The target is a cyclic-phosphate processing Receiver domain-containing protein from Bacillota.

Target sequence: MKIWLDDIRPAPEGYVWCKSVNIAKRTIESAEEPIVLIDCDHDLGDYAYDGGDGIKLLDWLVENERFYPIRLHTMNPVGRENMLRMIRRYW

Starting minibinder: QTLREQLEAIERAAREFRGDPEVAADIRKKIGNLRRMLEVFEEGIEEAEEAVRQRIGFVRERIEEEAAQ

Computed backbone of the complex, before any changes:
């Protein structure tokens, strides 16, 4: 399973589209196949009320020791750097 | 140099690391995660390439920084 975390941009073919962090968490917990990639935006707009910005998914992954391959497609340079810092620190 | 060759070079550097045992254990854990990510890429998930390459860079840099202290 490949996960696409983005509130607006549609998932590419072969991805499961999650618009919020909490949706992504539930998708990962209920997955019937291995998670092989998570591709994240940082800014989730109106969906940020449902689990926060994309970095909150990384927080949860660290807490649960779930170190999947992560890609970042965010265009927010501060958000990207903050998420990369977490990946550098914990992955 | 292939990603597998790069990972093997990092594994060798980690075995030679003589710093803090807690740092050494954390580096080994991260290398274990990296090996699993490399397997995802080698099984044909091409989208994992950037994640693997980036992680190799971070771990190599960590070993170099900790060895310099």
């Amino acid at each position: 399973m490949k996960i696409w975390l983005d509130d607006i941009r549609p998932a590419p073919e072969g991805y499961v589209w999650c618009k919020s962090v909490n949706i992504a968490k539930r998708t990962i917990e209920s997955a019937e196949e291995p998670i092989v990639l998570i591709d994240c935006d940082h800014d989730l707009g109106d969906y940020a009320y449902d689990g926060g910005d994309g970095i909150k998914l990384l927080d949860w992954l660290v807490e649960n020791e779930r170190f999947y391959p992560i890609r970042l497609h965010t265009m927010n340079p501060v958000g990207r750097e903050n998420m990369l810092r977490m990946i550098r620190r914990y992955w | 140099q292939t990603l597998r060759e790069q990972l093997e070079a990092i594994e060798r550097a980690a075995r030679e690391f003589r710093g803090d045992p807690e740092v050494a254990a954390d580096i080994r854990k991260k290398i274990g995660n990296l090996r699993r990510m490399l397997e995802v890429f080698e099984e044909g998930i091409e989208e994992a390439e950037e994640a693997v390459r980036q992680r190799i860079g971070f771990v190599r840099e960590r070993i170099e920084e900790e060895a310099a202290q």

All structures and changes in binding described here are computed predictions, not measurements.

The first variant is Arg55Thr, in binder helix 3, where the arginine rests against the target's Ile87 and Trp91. Relative to the starting design, it is likely to be highly detrimental to binding. The variant cannot be placed reliably on the target, perhaps because threonine is too short to cover the surface that arginine's long stem reaches. The start remains the parent, meaning the best design so far and the basis for the next substitution.

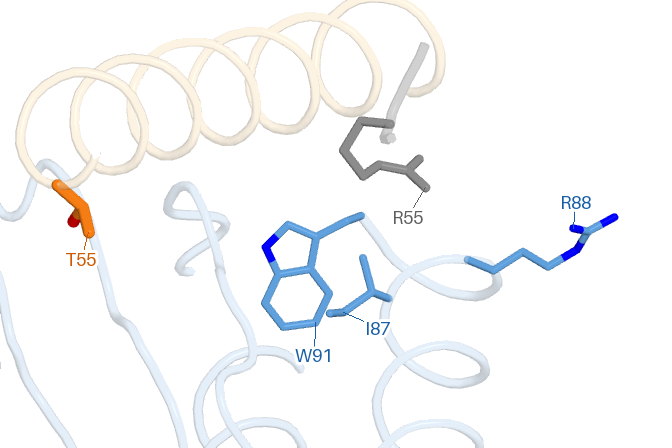
Arg55Thr laid onto the parent's pose, with the old side chain gray, the new one orange and target Ile87, Arg88 and Trp91 blue. In every panel, a dashed line is a polar contact in that particular model; the description keeps to bonds found in a majority of the models.

Asn33Met changes a helix 2 residue that touches the target's Phe67. Predicted binding drops sharply. No dependable docking arrangement emerges, so there are no new contacts to inspect, but a longer side chain may not fit here, even one that normally suits an aromatic neighbor.

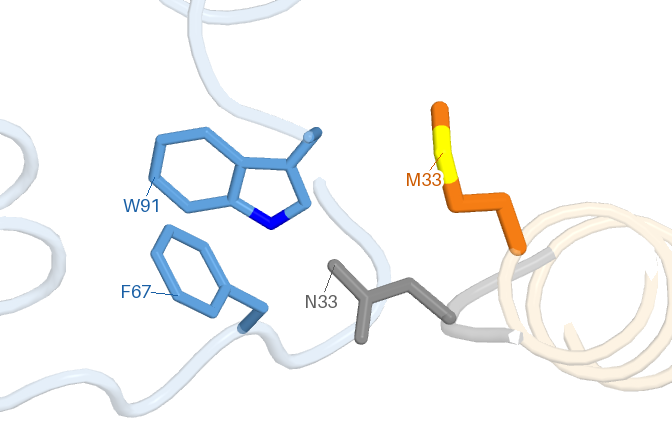
Asn33Met beside target Phe67 and Trp91.

Lys30Arg replaces a helix 2 lysine that hydrogen-bonds to the backbone of target Arg89 and lies against Tyr90 and Trp91. The modelled interaction is essentially unaffected, and lysine stays. Arginine bonds to the target backbone at both Arg88 and Arg89 and keeps Tyr90 but loses Trp91, while binder Ala48 picks up target Pro69. The gains and the loss plausibly cancel.

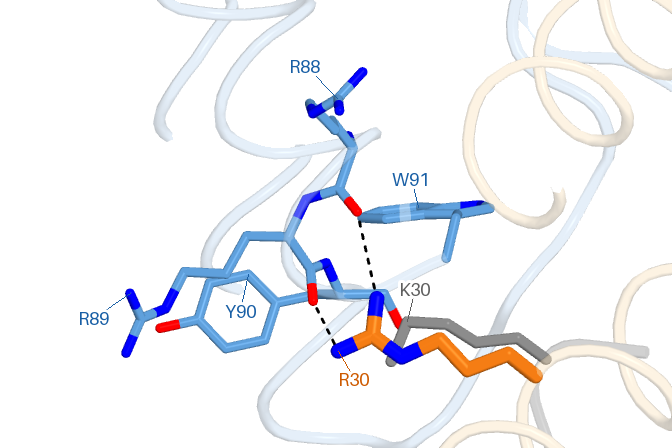
Lys30Arg with target Arg88, Arg89, Tyr90 and Trp91.

Arg55Val puts a small hydrophobic residue where arginine meets target Ile87 and Trp91. Carrying it, the binder is predicted to form a much weaker interaction than the parent does. As with threonine, the bound position is uncertain, which suggests that a short, branched side chain falls short here whether or not it is polar.

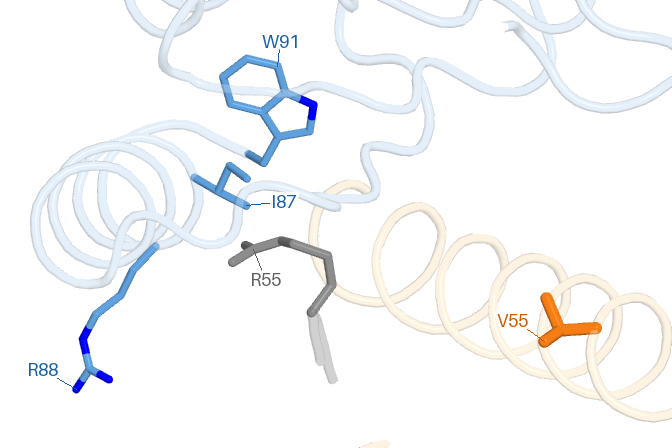
Arg55Val laid onto the parent's pose, near target Ile87, Arg88 and Trp91.

Gln54Asp alters a helix 3 glutamine that only grazes the target's Leu84. This binder is expected to bind more avidly than the parent, and it becomes the new parent. The aspartate has no persistent target contact, but binder Ala48 now meets target Pro69 and binder Arg55 meets target Arg88. The benefit may be indirect, through a small change in how helix 3 sits.

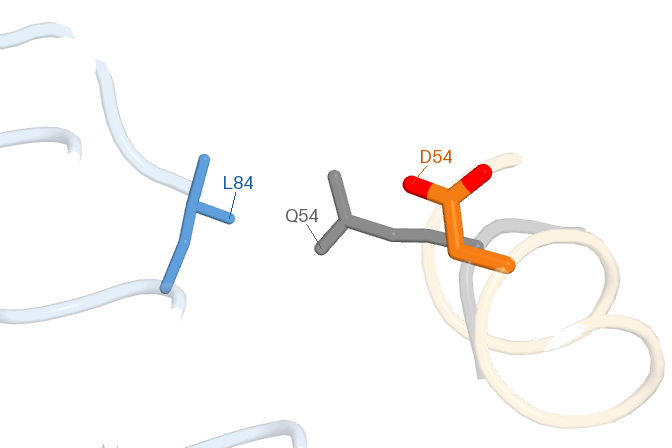
Gln54Asp with target Leu84.

Asn33Tyr puts an aromatic ring in place of the asparagine next to target Phe67. Against the parent, the prediction is far worse. The model finds no convincing placement, and together with methionine this points to a site with little tolerance for added bulk.

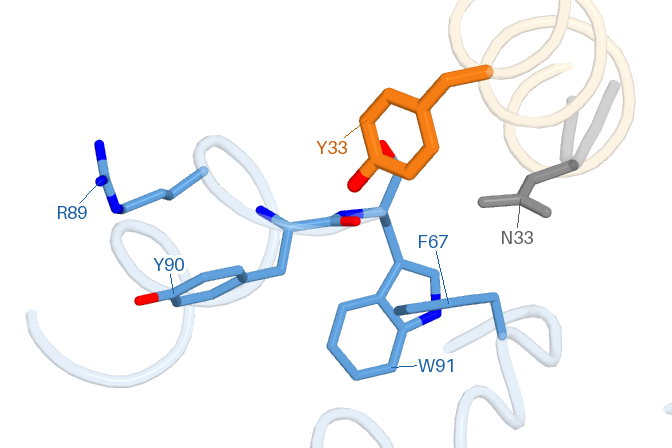
Asn33Tyr laid onto the parent's pose, with target Phe67, Arg89, Tyr90 and Trp91.

Met37Arg swaps out a helix 2 methionine that, in this parent, leans on target Pro69. The substitution is likely to be very damaging to binding. The complex has no well-defined arrangement, and one reasonable inference is that a charged group is costly to bury against this largely nonpolar patch.

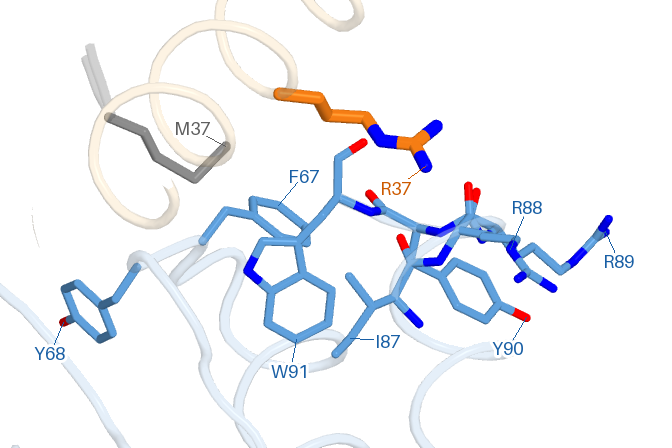
Met37Arg laid onto the parent's pose, with target residues including Phe67, Tyr68 and Trp91.

Val52Leu enlarges a helix 3 residue that has no consistent contact with the target. Binding rises in the model, and the substitution is carried forward. Leucine makes no lasting contact in this variant either, but helix 2 readjusts. Binder Lys29 gains target Phe67 and a hydrogen bond to the Tyr90 backbone, and binder Asn33 trades target Phe67 for Trp91. Binder Lys30 and Val40 lose target Tyr90 and Pro69, respectively. Altered packing between the binder's helices could be responsible, though the contacts do not settle it.

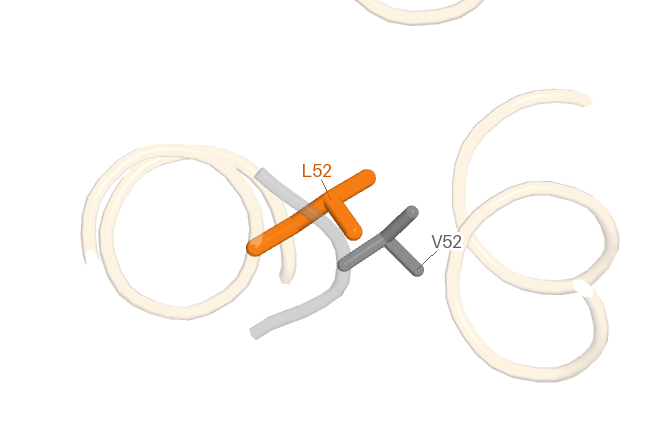
Val52Leu, with no target residue near enough to draw.

Ile45Asp changes the loop between helices 2 and 3, where isoleucine lies against the target's Lys2 and Val36. The predicted interaction benefits, so this variant becomes the parent. Aspartate forms a salt bridge with target Lys2, which probably suits that charged neighbor better than a hydrocarbon contact does. Several helix 2 contacts also revert: binder Lys29 pairs with target Glu65, Lys30 regains target Tyr90, and Asn33 returns to target Phe67.

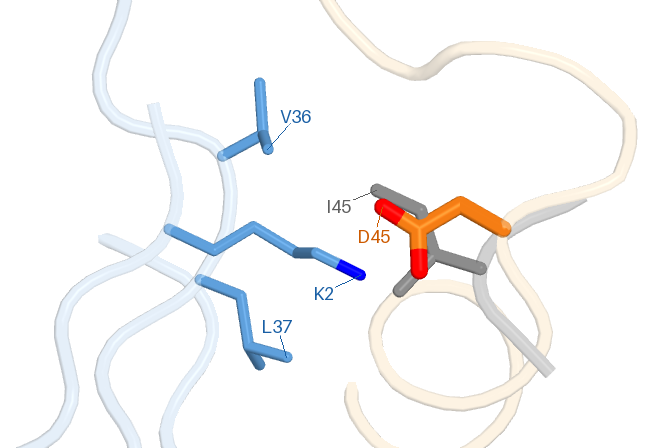
Ile45Asp with target Lys2, Val36 and Leu37.

Ile10Val trims a helix 1 residue that does not engage the target. With it, the binder forms a computed interaction that roughly matches the parent's, and isoleucine is retained. Valine also stays clear of the target, so this small change presumably leaves the binding face alone.

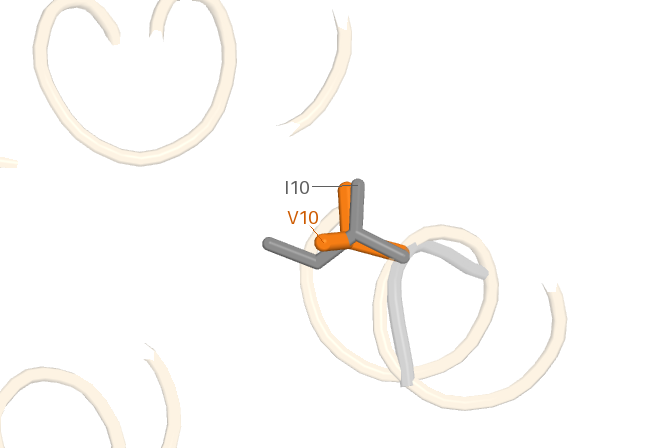
Ile10Val, with no target residue close enough to show.

Met37Val shortens the methionine, which now spans target Phe67, Tyr68 and Pro69. The binder is expected to bind less avidly than the parent. Valine reaches only Pro69, while binder Val40 loses target Val36 and binder Arg55 loses target Ile87. Methionine's length and flexibility seem to help it cover this loop and keep both helices seated.

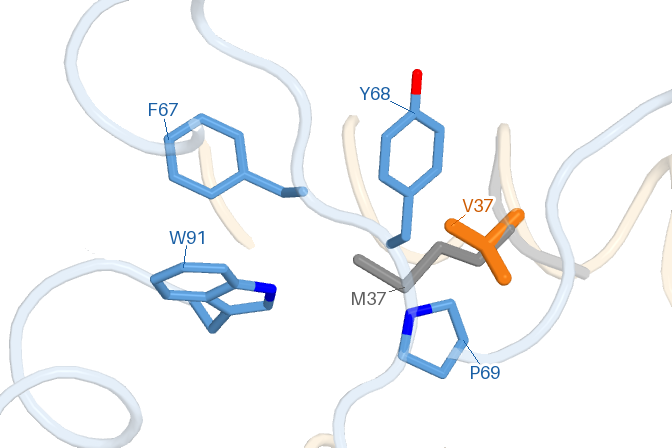
Met37Val with target Phe67, Tyr68, Pro69 and Trp91.

Arg55Trp brings a large ring to the position that contacts target Ile87 and Trp91. Its predicted binding is far worse than the parent's. Tryptophan touches target Ile70 and Ile87 but not Trp91. Binder Lys29 also loses its salt bridge to target Glu65, and binder Ala51 leaves target Pro69. Taken with threonine and valine, this suggests that the site favors arginine's long, slender shape, and perhaps its charge, over size alone.

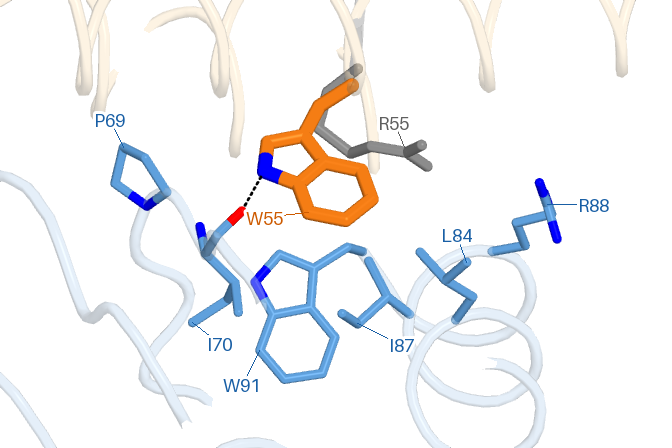
Arg55Trp among target residues including Ile70, Ile87 and Trp91.

Met37Arg comes up again, now in a parent whose methionine covers target Phe67, Tyr68 and Pro69. It is likely detrimental to binding, though by less than before. Arginine keeps Tyr68 and Pro69 but misses Phe67, and binder Val40 loses target Val36. Length alone appears insufficient, so the side chain probably needs to be nonpolar as well.

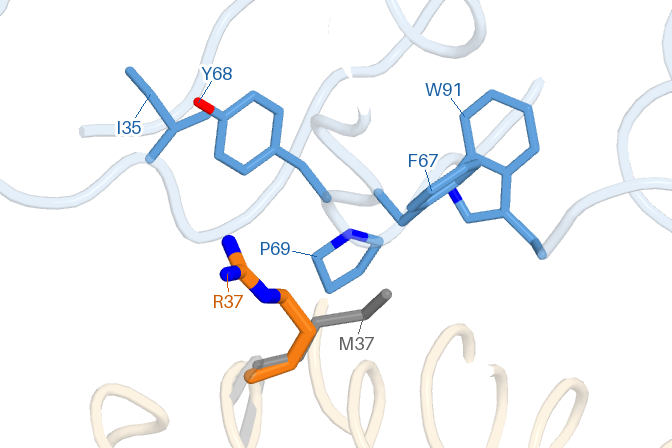
Met37Arg with target Ile35, Phe67, Tyr68, Pro69 and Trp91.

Glu43Asp shortens a binder loop residue with no regular partner on the target. Modelled binding holds steady, and the parent is unchanged. Aspartate finds no partner either and preserves the charge, which would explain the lack of effect.

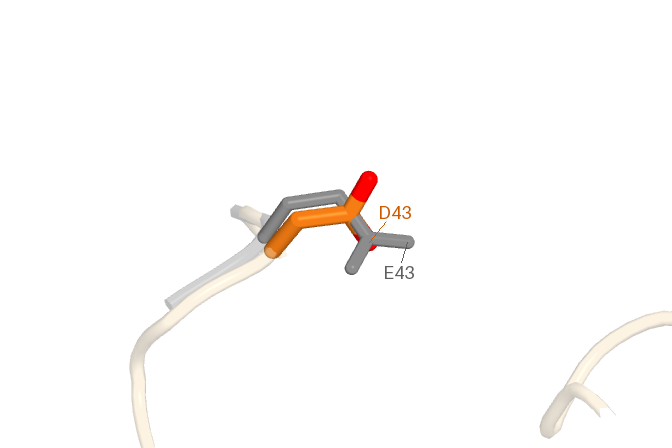
Glu43Asp, with no target residue within drawing range.

Lys29Thr removes the helix 2 lysine that forms a salt bridge with target Glu65. The predicted interaction is about the same, and the substitution is not adopted. Threonine makes no sustained target contact, so the bridge seems to add little, as is common when water competes for the charges.

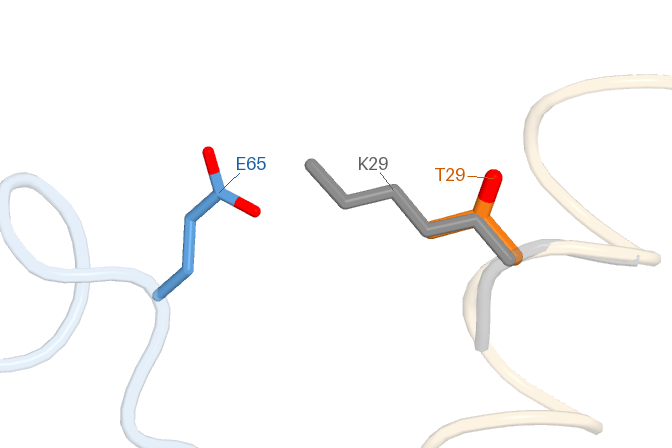
Lys29Thr with target Glu65.

Asn33Ile introduces a branched hydrophobic residue where asparagine touches target Phe67. The resulting interaction is predicted to be much weaker than the parent's. Isoleucine contacts target Phe67 and Trp91, but the binder shifts. New hydrogen bonds link binder Lys29 and Arg36 to the target backbone at Tyr90 and Phe67, respectively, and binder Asp45 to target Tyr15. Meanwhile, binder Met37 loses target Phe67 and Tyr68, and the Lys29 salt bridge breaks. As with methionine and tyrosine, a bulkier, less polar residue seems to disturb the fit.

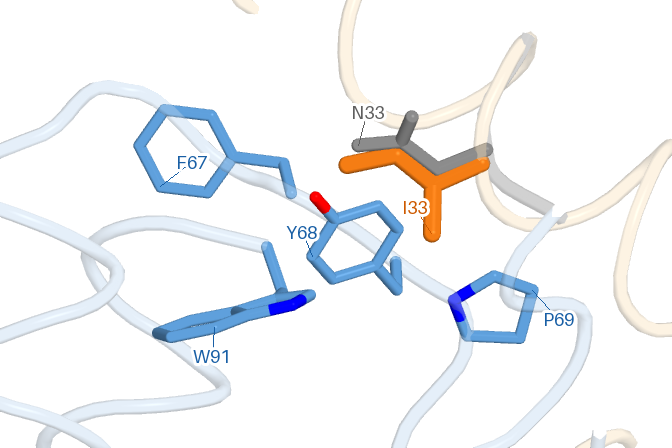
Asn33Ile with the parent laid onto the new pose, near target Phe67, Tyr68, Pro69 and Trp91.

Glu50Gln neutralizes a helix 3 glutamate that is paired with target Arg71. The binder is expected to bind about as avidly as the parent, which stays in place. Glutamine only brushes Arg71, suggesting that this salt bridge is also dispensable.

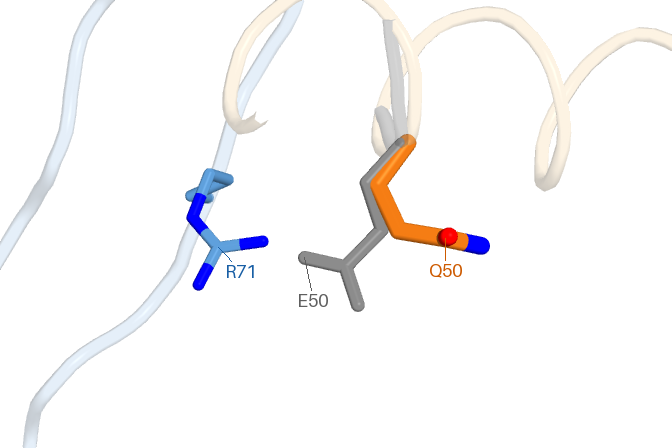
Glu50Gln with target Arg71.

Ala51Leu enlarges the helix 3 alanine that sits against target Pro69. The prediction is far worse than for the parent. Leucine meets target Leu84 instead, and the binder moves. Binder Phe41 and Asp45 engage target Arg71, binder Asn33 switches from target Phe67 to Trp91, binder Met37 loses Phe67, and the Lys29 salt bridge disappears. Alanine probably permits a close approach that leucine blocks.

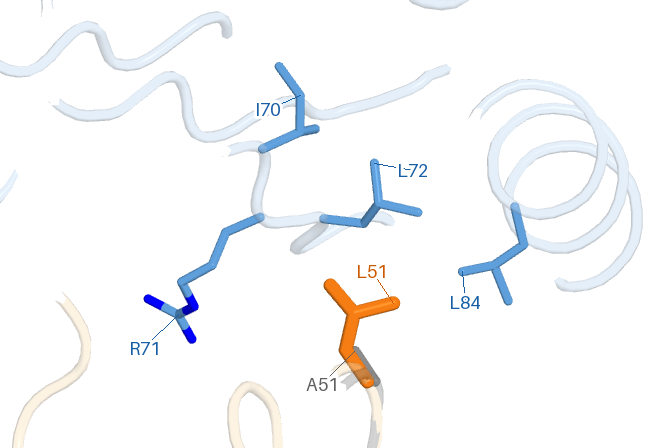
Ala51Leu with the parent laid onto the new pose, near target Ile70, Arg71, Leu72 and Leu84.

The best design overall is Ile45Asp/Val52Leu/Gln54Asp, which has a confidently modelled interface and is predicted to bind far better than the start.

Final sequence: QTLREQLEAIERAAREFRGDPEVAADIRKKIGNLRRMLEVFEEGDEEAEEALRDRIGFVRERIEEEAAQ

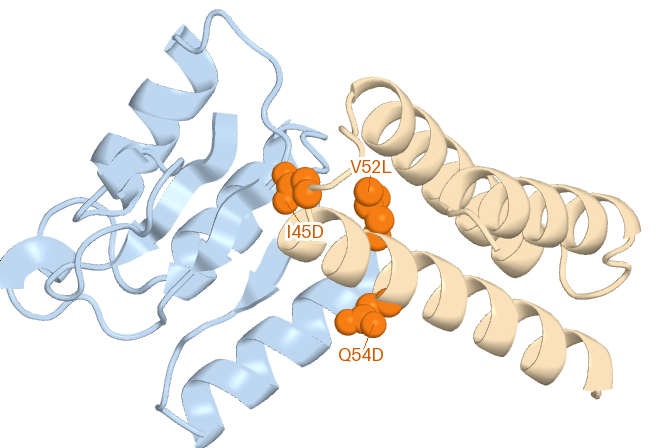
The whole final complex, with the target pale blue, the binder pale orange and the Ile45Asp/Val52Leu/Gln54Asp side chains as orange spheres.

For this target, the predictions favor two helices fitted closely over its Phe67, Tyr68, Pro69, Ile87 and Trp91. The most sensitive binder positions prefer a compact, polar asparagine at 33, a flexible, nonpolar methionine at 37, a small alanine at 51 and a long arginine at 55. Lysine and arginine serve about equally at 30, where both reach the target backbone. Binder Val40, Glu47 and Phe58 also make contacts, but their preferences are untested.

Around that center, the predictions favor aspartate at 45, facing target Lys2, and aspartate at 54, whose effect looks indirect. They also favor leucine at 52, which does touch target Pro69 in the final model. The salt bridges from binder positions 29 and 50 each appear optional. The changes to avoid are added bulk at 33 or 51, a short or charged residue at 37, and short branched residues or tryptophan at 55. New contacts deserve caution when they come with a displaced binder, since both such variants are predicted to bind much more weakly.